# Designing a nanobody against the Enterococcus faecalis mRNA interferase

The surface this nanobody covers on the mRNA interferase of Enterococcus faecalis is a patch of strands flanked by two loops, one near the N-terminus. It combines hydrophobic side chains, charged groups and exposed backbone.

Target sequence: MKNNEVDPKRGEIYFIDFGTLGFEGSEQGGTRPGLILQNDLGNHFSDTTMVALISKSTRKNFPTQMLLDHKKYPFIKERSTIMLEQIRTISQTRLTGKLGSLLGDEMLEVEQKLKISFGMR

Starting nanobody, 114 residues: QVQLQESGGGLVQAGGSLRLSCAASGSVTSKNPMGWYRQAPGKQREFVAISRGDDTNYAGSVKGRFTISRDNAKNTVYLQMNSLEPEDTAVYYCNVNIGSREYWGQGTQVTVSA

This is the structural model for those sequences.
């Protein structure tokens, strides 16, 4: 059994401490929001999880990116984007605090964009 | 176990200012999101402000009037409320999220008279 203080669920948004975790070039370390993508059986039994980064939108129109509706998620800054082409496996100990959860129909959109990122039908 | 103690509420006339404080006990670090929510009678609890790592965010209705700040050495978050309006009348709740757990204070009443 892993630490009881962290039990992430797919679709939750966490504040994540990346520290200096191997980032290069224009990538930024530090603490950032991210969306939990890993299935909940894996989240429950593993020391790790898979997350998509959430960052400020740059107005680039990538098919693997999803704009967050600030009105639905007031803890997220305006013009924030889930970047489903930027997926990381991280230790669950890096999840410093839950910020919220996506609604179910938005997770359907996330799933469609993940299929694009991974070349799936 | 984390406990949160709010203080600083009270009665103030419109246009006035108040500063709320929330001291956290237990294992809280600067990386845990801490913030403020409020609930007016008959309404749902609504987000006011949050401090997380080096970043802050505010509800649109309070931007420019309210400032959240944090003293990590004391594990205390503050809400400076300026230019108060009667619509800001509510119970203000402090919150910290540690991992998947949410911790809430008991609330402090803020009343803004016309």
């Amino acid at each position: 059994m892993k630490n009881n203080e962290v039990d992430p669920k797919r679709g939750e948004i966490y504040f994540i401490d990346f520290g200096t975790l191997g980032f290069e070039g224009s990538e930024q370390g530090g603490t950032r929001p991210g969306l939990i993508l890993q299935n909940d059986l894996g989240n429950h039994f593993s020391d790790t999880t898979m997350v998509a980064l959430i960052s400020k939108s740059t107005r680039k129109n990538f098919p693997t990116q999803m704009l967050l509706d600030h009105k639905k998620y007031p803890f997220i800054k305006e013009r924030s984007t889930i970047m489903l082409e930027q997926i990381r496996t991280i230790s669950q100990t890096r999840l410093t605090g839950k910020l919220g959860s996506l609604l179910g129909d938005e997770m359907l959109e996330v799933e469609q964009k993940l299929k694009i990122s991974f070349g799936m039908r | 176990q984390v406990q949160l103690q709010e203080s600083g509420g009270g009665l103030v006339q419109a246009g006035g200012s108040l500063r709320l404080s929330c001291a956290a006990s237990g294992s809280v670090t600067s990386k845990n999101p801490m913030g403020w929510y409020r609930q007016a009678p008959g309404k749902q609890r609504e987000f006011v402000a949050i401090s997380r790592g080096d970043d802050t965010n505010y509800a649109g209705s309070v931007k420019g009037r309210f400032t959240i700040s944090r003293d990590n050495a004391k594990n205390t978050v503050y809400l400076q409320m300026n230019s108060l309006e009667p619509e800001d009348t509510a119970v203000y709740y402090c919150n910290v999220n540690i991992g998947s757990r949410e911790y809430w204070g008991q609330g402090t009443q803020v009343t803004v008279s016309a």

Residues are numbered sequentially along each chain, not by an antibody scheme. All structures here are models, so every effect on binding is a prediction rather than a measurement. Each round mutates the working design, meaning the best design so far, and is compared with it.

## Round 1: N97G

Scoring N97G suggests much poorer binding to the target. The binder's Asn97, in CDR3, rests against target Gly97 and hydrogen-bonds to the backbone of target Lys98. Glycine has no side chain to do either, and the variant finds no reliable binding pose. Losing this anchor, along with added loop flexibility, may be responsible. Asn97 stays.

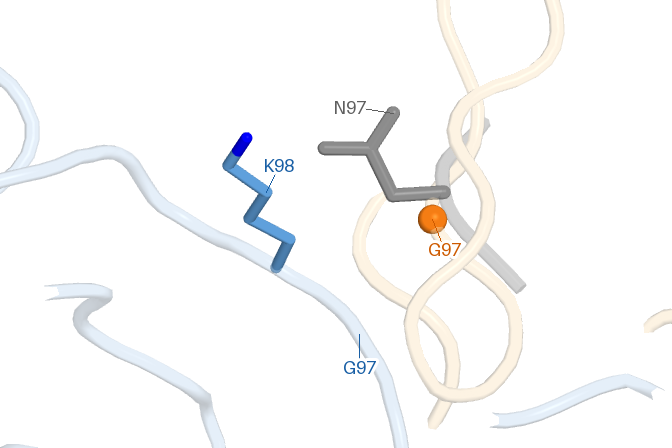
N97G near target Gly97 and Lys98, with the old side chain in gray, the new one in orange and target residues in blue. In every panel, a dashed line is a polar contact in that particular model; only those that persist from model to model count as bonds in the text.

## Round 2: P33F

The binder carrying P33F is predicted to fall far short of the working design. Pro33 in CDR1 lies against target Phe15, Gly97 and Leu99. Phenylalanine is also nonpolar, but it is much larger and leaves the backbone freer, and the model cannot place the variant with confidence. The spot may depend on proline's compact ring, which is retained.

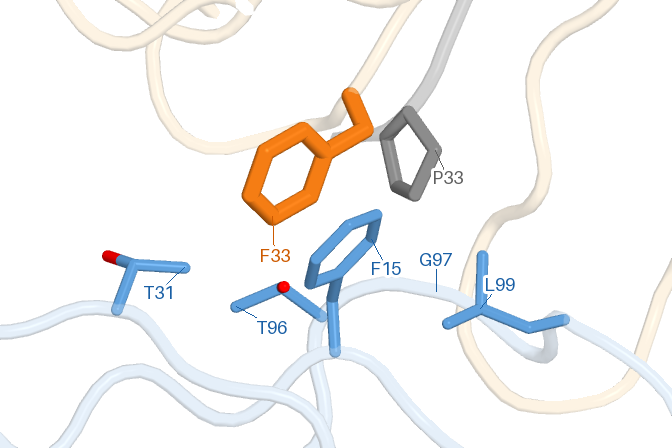
P33F with target Phe15, Thr31, Thr96, Gly97 and Leu99.

## Round 3: S100R

For S100R, the predicted binding outlook is strongly negative. Ser100 in CDR3 makes a backbone-to-backbone hydrogen bond with target Glu5, and also bonds to the target's Asp7 backbone and to its Tyr14. With arginine, no dependable complex emerges. Despite the acidic residues nearby, a long charged chain probably cannot fit where a small hydroxyl group sits. The mutation is dropped.

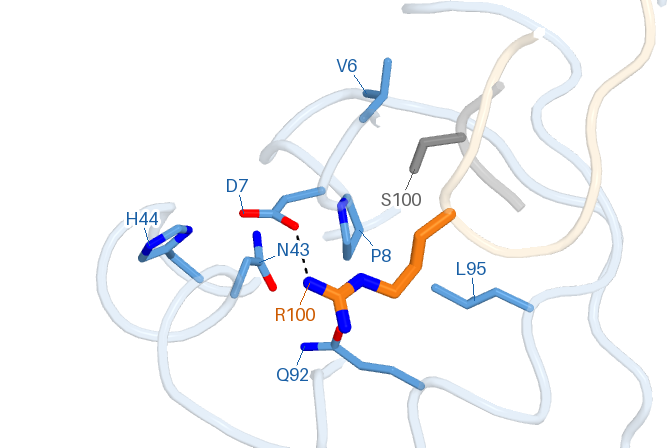
S100R with target Val6, Asp7, Pro8, Asn43, His44, Gln92 and Leu95.

## Round 4: G99P

The G99P variant's affinity is estimated to be far lower than the working design's. Gly99 in CDR3 pairs its backbone with those of target Thr96 and Lys98. Proline lacks an amide hydrogen and restricts backbone angles, so it would be expected to disrupt that pairing. The variant's placement is uncertain, and Gly99 remains.

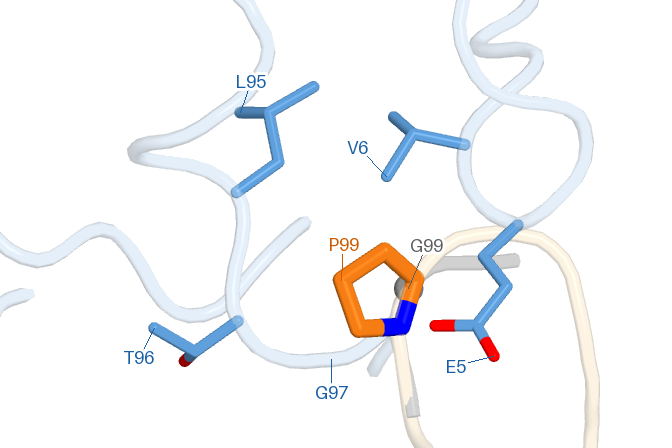
G99P overlaid on the earlier design's pose, with target Glu5, Val6, Leu95, Thr96 and Gly97.

## Round 5: P33L

Scoring P33L points to much weaker binding. Leucine might seem a natural partner for target Phe15 and Leu99, which the binder's Pro33 touches, yet it gives no trustworthy pose. As with phenylalanine, hydrophobic character alone appears insufficient. Pro33 is kept.

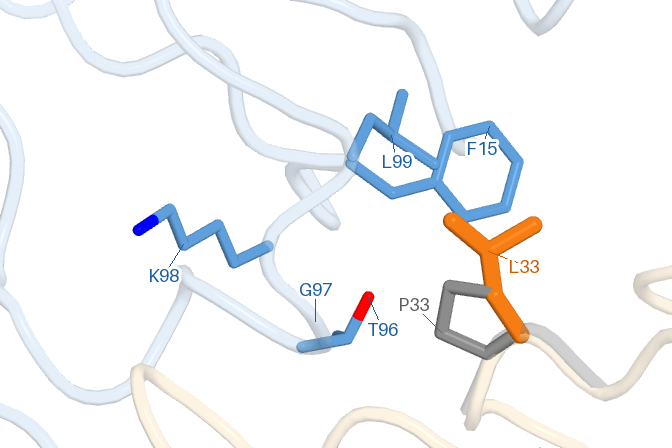
P33L overlaid on the earlier design's pose, with target Phe15, Thr96, Gly97, Lys98 and Leu99.

## Round 6: P33N

With P33N, the binder is expected to bind far less well than the working design. Asparagine is smaller than the previous replacements but brings a polar amide to proline's contact with target Phe15, Gly97 and Leu99. Again the model settles on no clear pose. Aromatic, aliphatic and polar substitutes all lack proline's shape and backbone constraint, the likeliest common explanation. Pro33 stays.

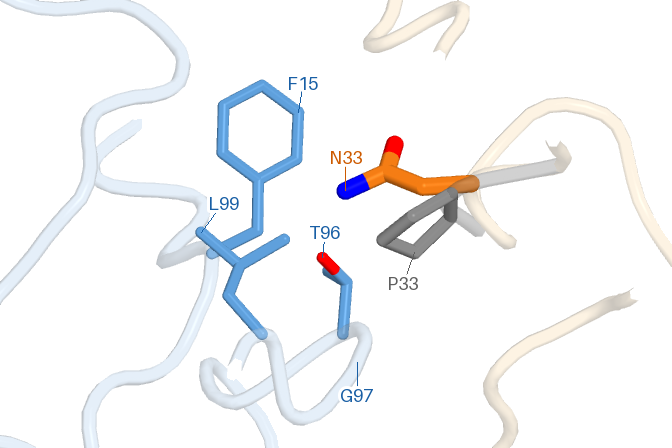
P33N overlaid on the earlier design's pose, with target Phe15, Thr96, Gly97 and Leu99.

## Round 7: N32Y and I98V

The modeled binding outlook for N32Y with I98V is strongly negative. Asn32 in CDR1 hydrogen-bonds to the backbone of target Thr96, while Ile98 in CDR3 only grazes target Glu5 and Thr96. The double mutant has no reliable pose. A bulky tyrosine could disrupt the asparagine's bond, but the two effects cannot be separated, and neither mutation is kept.

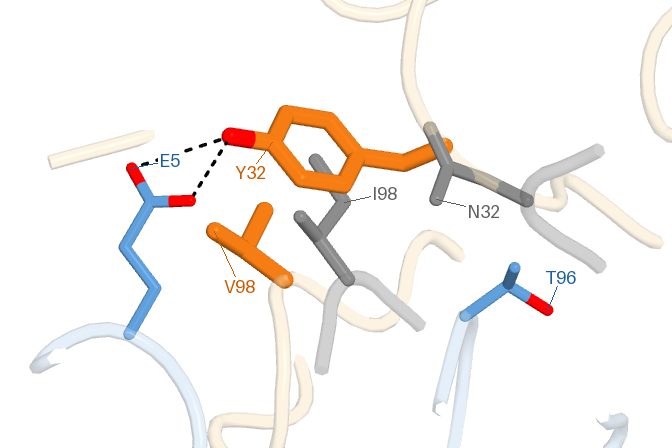
N32Y and I98V with target Glu5 and Thr96.

## Round 8: R52F

The R52F variant's affinity is estimated to be far higher than the working design's. Arg52 in CDR2 leans on target Phe15 and hydrogen-bonds to the backbone of target Phe75. Phenylalanine gives up that bond but packs against the target's Phe15, Phe75 and Leu99. An uncharged ring probably suits this hydrophobic cluster better than a charged chain, even though the binder's Asn97 loses its packing on target Gly97. R52F joins the working design.

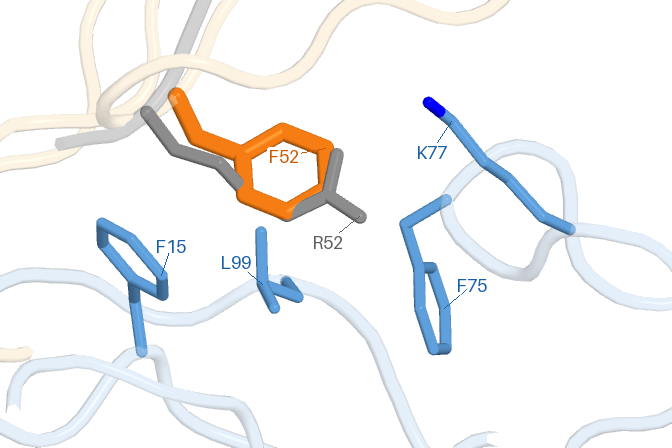
R52F with target Phe15, Phe75, Lys77 and Leu99.

## Round 9: N57R

Scoring N57R suggests poorer binding. Asn57 in CDR2 now hydrogen-bonds to the backbone of target Pro74 and Ile76. Arginine keeps the Ile76 bond and lies along target Phe75, Ile76 and Lys77, but loses the Pro74 bond and brings its positive charge close to that lysine. These costs seem to outweigh the added packing, and Asn57 is retained.

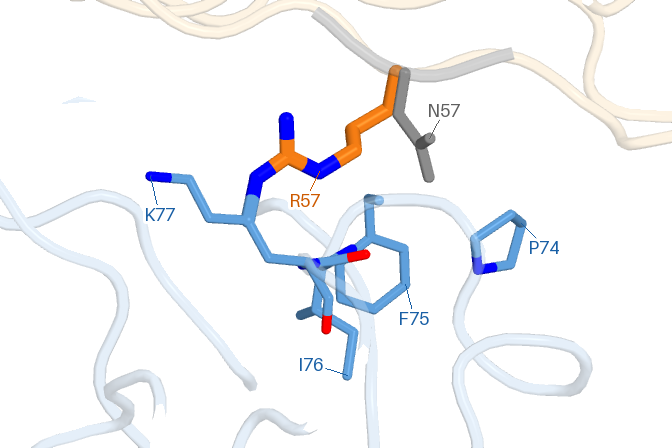
N57R with target Pro74, Phe75, Ile76 and Lys77.

## Round 10: N97E

The binder carrying N97E is predicted to trail the working design by a wide margin. Its Asn97 still bonds to the backbone of target Lys98. Glutamate might appear to complement a lysine, but that contact is with the main chain, and a carboxylate cannot donate a hydrogen bond as an amide can. No convincing pose is found, and Asn97 stays.

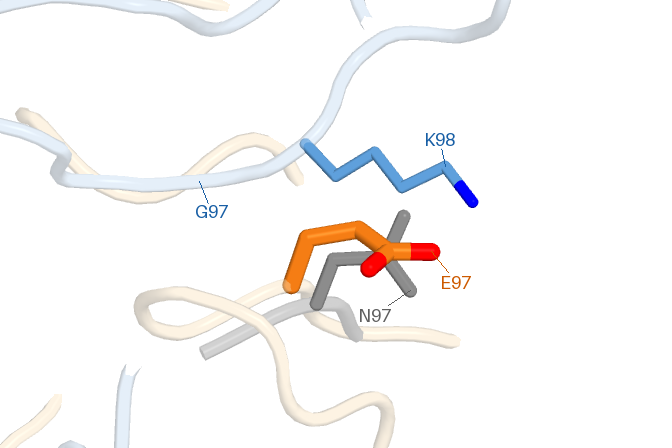
N97E with target Gly97 and Lys98.

## Round 11: I50W and F52H

For I50W with F52H, the predicted binding outlook is positive. Ile50 in CDR2 scarcely reaches target Pro74 and Leu99, whereas tryptophan packs on target Phe15 and Leu99 and hydrogen-bonds to the Phe75 backbone. His52 keeps phenylalanine's contact with target Phe15 but trades Phe75 and Leu99 for target Thr31.

Elsewhere, the binder's Thr56 gains a backbone hydrogen bond to target Lys77, and its Glu102 meets target Lys98. Its Asn57 switches one backbone bond from target Ile76 to Phe75, and its Pro33 loses touch with target Leu99. Tryptophan appears to take over the hydrophobic cluster while histidine covers the edge, though neither can be credited alone. Both are carried forward.

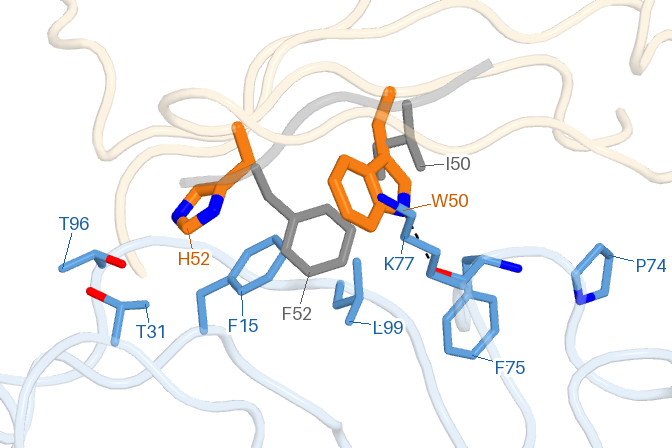
I50W and F52H with target Phe15, Thr31, Pro74, Phe75, Lys77, Thr96 and Leu99.

## Round 12: W50P and I98M

The affinity of the variant with W50P and I98M is estimated to be far below the working design's. Proline removes the ring that covers target Phe15 and Leu99 and bonds to the Phe75 backbone, and it may distort the binder's strand. Methionine replaces an isoleucine that only brushes target Glu5 and Thr96. The model gives no dependable pose. Losing tryptophan is the more plausible cause, but it is not isolated here. Both mutations are discarded.

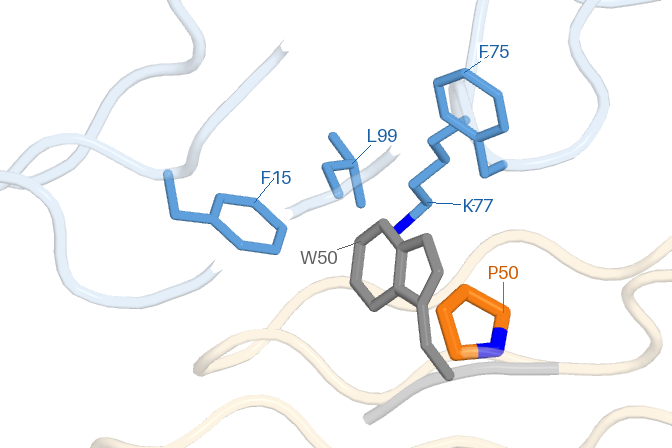
W50P overlaid on the earlier design's pose, with target Phe15, Phe75, Lys77 and Leu99.

## Round 13: N57E

Scoring N57E indicates much poorer binding. The binder's Asn57 bonds to the backbone of target Pro74 and Phe75 and rests on target Lys77. Glutamate offers that lysine an opposite charge, yet the variant cannot be placed reliably. Since both charges fare worse here, the position probably needs a short, neutral hydrogen-bonding group. Asn57 remains.

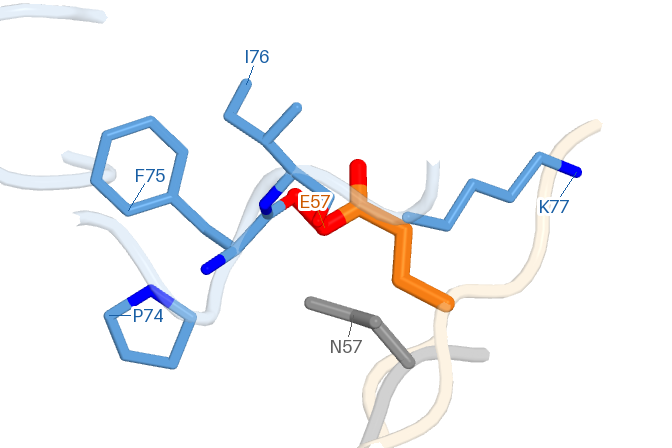
N57E with target Pro74, Phe75, Ile76 and Lys77.

## Round 14: S100T

With S100T, the binder is predicted to outperform the working design. Ser100 touches target Val6 and Asp7 and hydrogen-bonds to target Glu5, Asp7 and Tyr14. Threonine replaces those bonds with one to the Val6 backbone and extends the packing to target Pro8 and Tyr14. The binder's Asn97 gains packing on target Lys98, while its Gly99 loses a backbone bond to that residue and its Glu102 stops packing there. One extra methyl group seems to fill a space too tight for arginine. S100T is adopted.

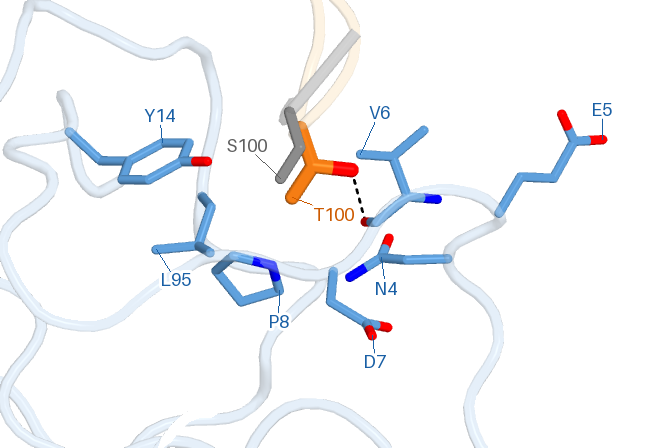
S100T with target Asn4, Glu5, Val6, Asp7, Pro8, Tyr14 and Leu95.

## Round 15: K31N and R101Y

The modeled binding outlook for K31N with R101Y is about neutral. In CDR1, Asn31 keeps lysine's packing and backbone bond with target Thr96, but exchanges a salt bridge to target Asp17 for a hydrogen bond to target Thr31. In CDR3, Arg101 hardly contacts target Glu5 and Val6, whereas tyrosine bonds to the Glu5 backbone and packs on Val6. The effects may cancel, or both may be small. The working design is unchanged.

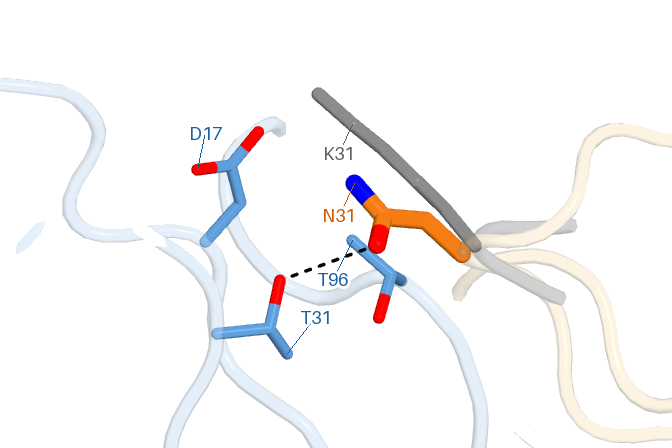
K31N with target Asp17, Thr31 and Thr96.

## Round 16: D55S

The D55S variant's affinity is estimated to be much lower than the working design's. Asp55 in CDR2 packs against target Lys77 and forms a salt bridge with it. Serine manages only a hydrogen bond, and the binder's Trp50 also loses its packing on target Phe75. The charge pair probably helps hold CDR2 against this target loop, so Asp55 is kept.

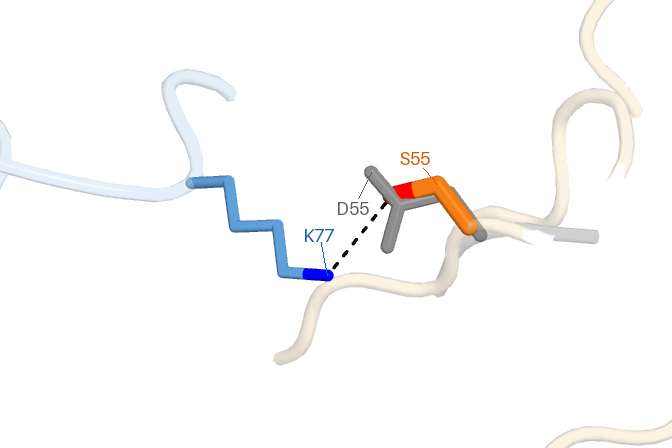
D55S with target Lys77.

## Round 17: N97M

Scoring N97M suggests weaker binding. The binder's Asn97 now packs on target Gly97 and Lys98 and bonds to the Lys98 backbone. Methionine retains only the Gly97 contact, and the binder's Trp50 again loses its packing on target Phe75. Glycine, glutamate and methionine all lack a side-chain hydrogen-bond donor, which may be why none matches asparagine. Asn97 stays.

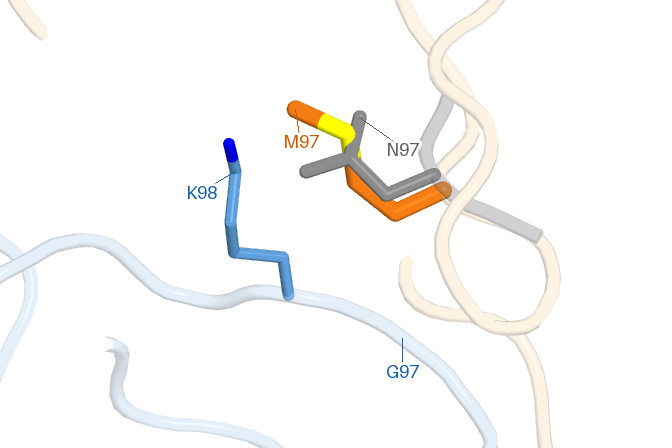
N97M with target Gly97 and Lys98.

## Round 18: N32T

The binder carrying N32T is expected to bind less well than the working design. Its Asn32 hydrogen-bonds to the backbone of target Thr96, but threonine makes no lasting target contact. The neighboring binder Lys31 also loses its salt bridge to target Asp17, along with its packing and backbone bond to target Thr96. Asparagine's reach thus appears to help seat CDR1, and the mutation is dropped.

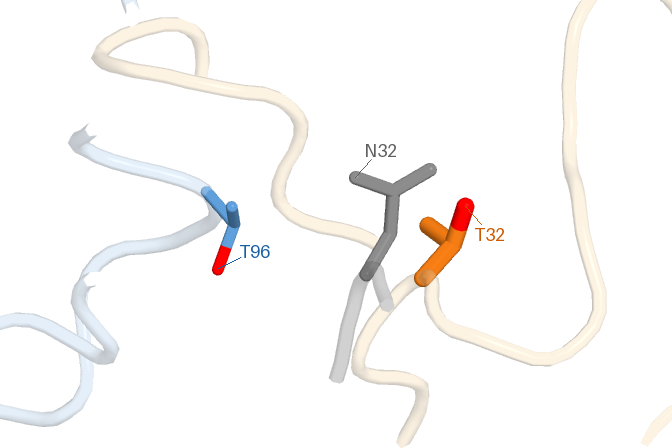
N32T with target Thr96.

## The final design

The best design overall is the one from round 14, which differs from the start by I50W, R52H (by way of phenylalanine) and S100T. It is predicted to bind far better than the starting nanobody, and its interface is modeled with confidence.

Final sequence: QVQLQESGGGLVQAGGSLRLSCAASGSVTSKNPMGWYRQAPGKQREFVAWSHGDDTNYAGSVKGRFTISRDNAKNTVYLQMNSLEPEDTAVYYCNVNIGTREYWGQGTQVTVSA

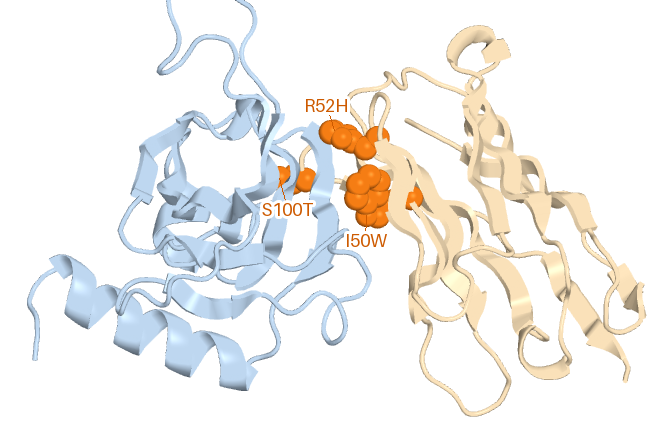
The whole final complex, with the target in pale blue, the binder in pale orange and the side chains that differ from the start as orange spheres.

## What this target wants from a binder

The predictions favor aromatic cover for the target's Phe15, Phe75 and Leu99. The binder supplies this with Trp50 and His52 together, beside a compact Pro33. Its framework Phe47, never varied, also packs on target Pro74 and Phe75.

Around that core, they favor short, neutral residues that bond to exposed target backbone: binder Asn32 and Gly99 at target Thr96, binder Asn97 at target Lys98, and binder Asn57 at target Pro74 and Phe75. Binder position 100 suits a small threonine tucked between the target's N-terminal loop and Tyr14.

Among the charges, the best supported is binder Asp55 opposite target Lys77. The final model also pairs binder Glu102 with target Lys98, which is untested, and binder Lys31 with target Asp17, which can be given up at no evident predicted cost when K31N accompanies R101Y.

The predictions argue against replacing the binder's Pro33, putting proline at its position 99, or removing the amides at 32, 57 and 97. They also disfavor long charged side chains at binder positions 57, 97 and 100, even where an opposite charge on the target lies close by.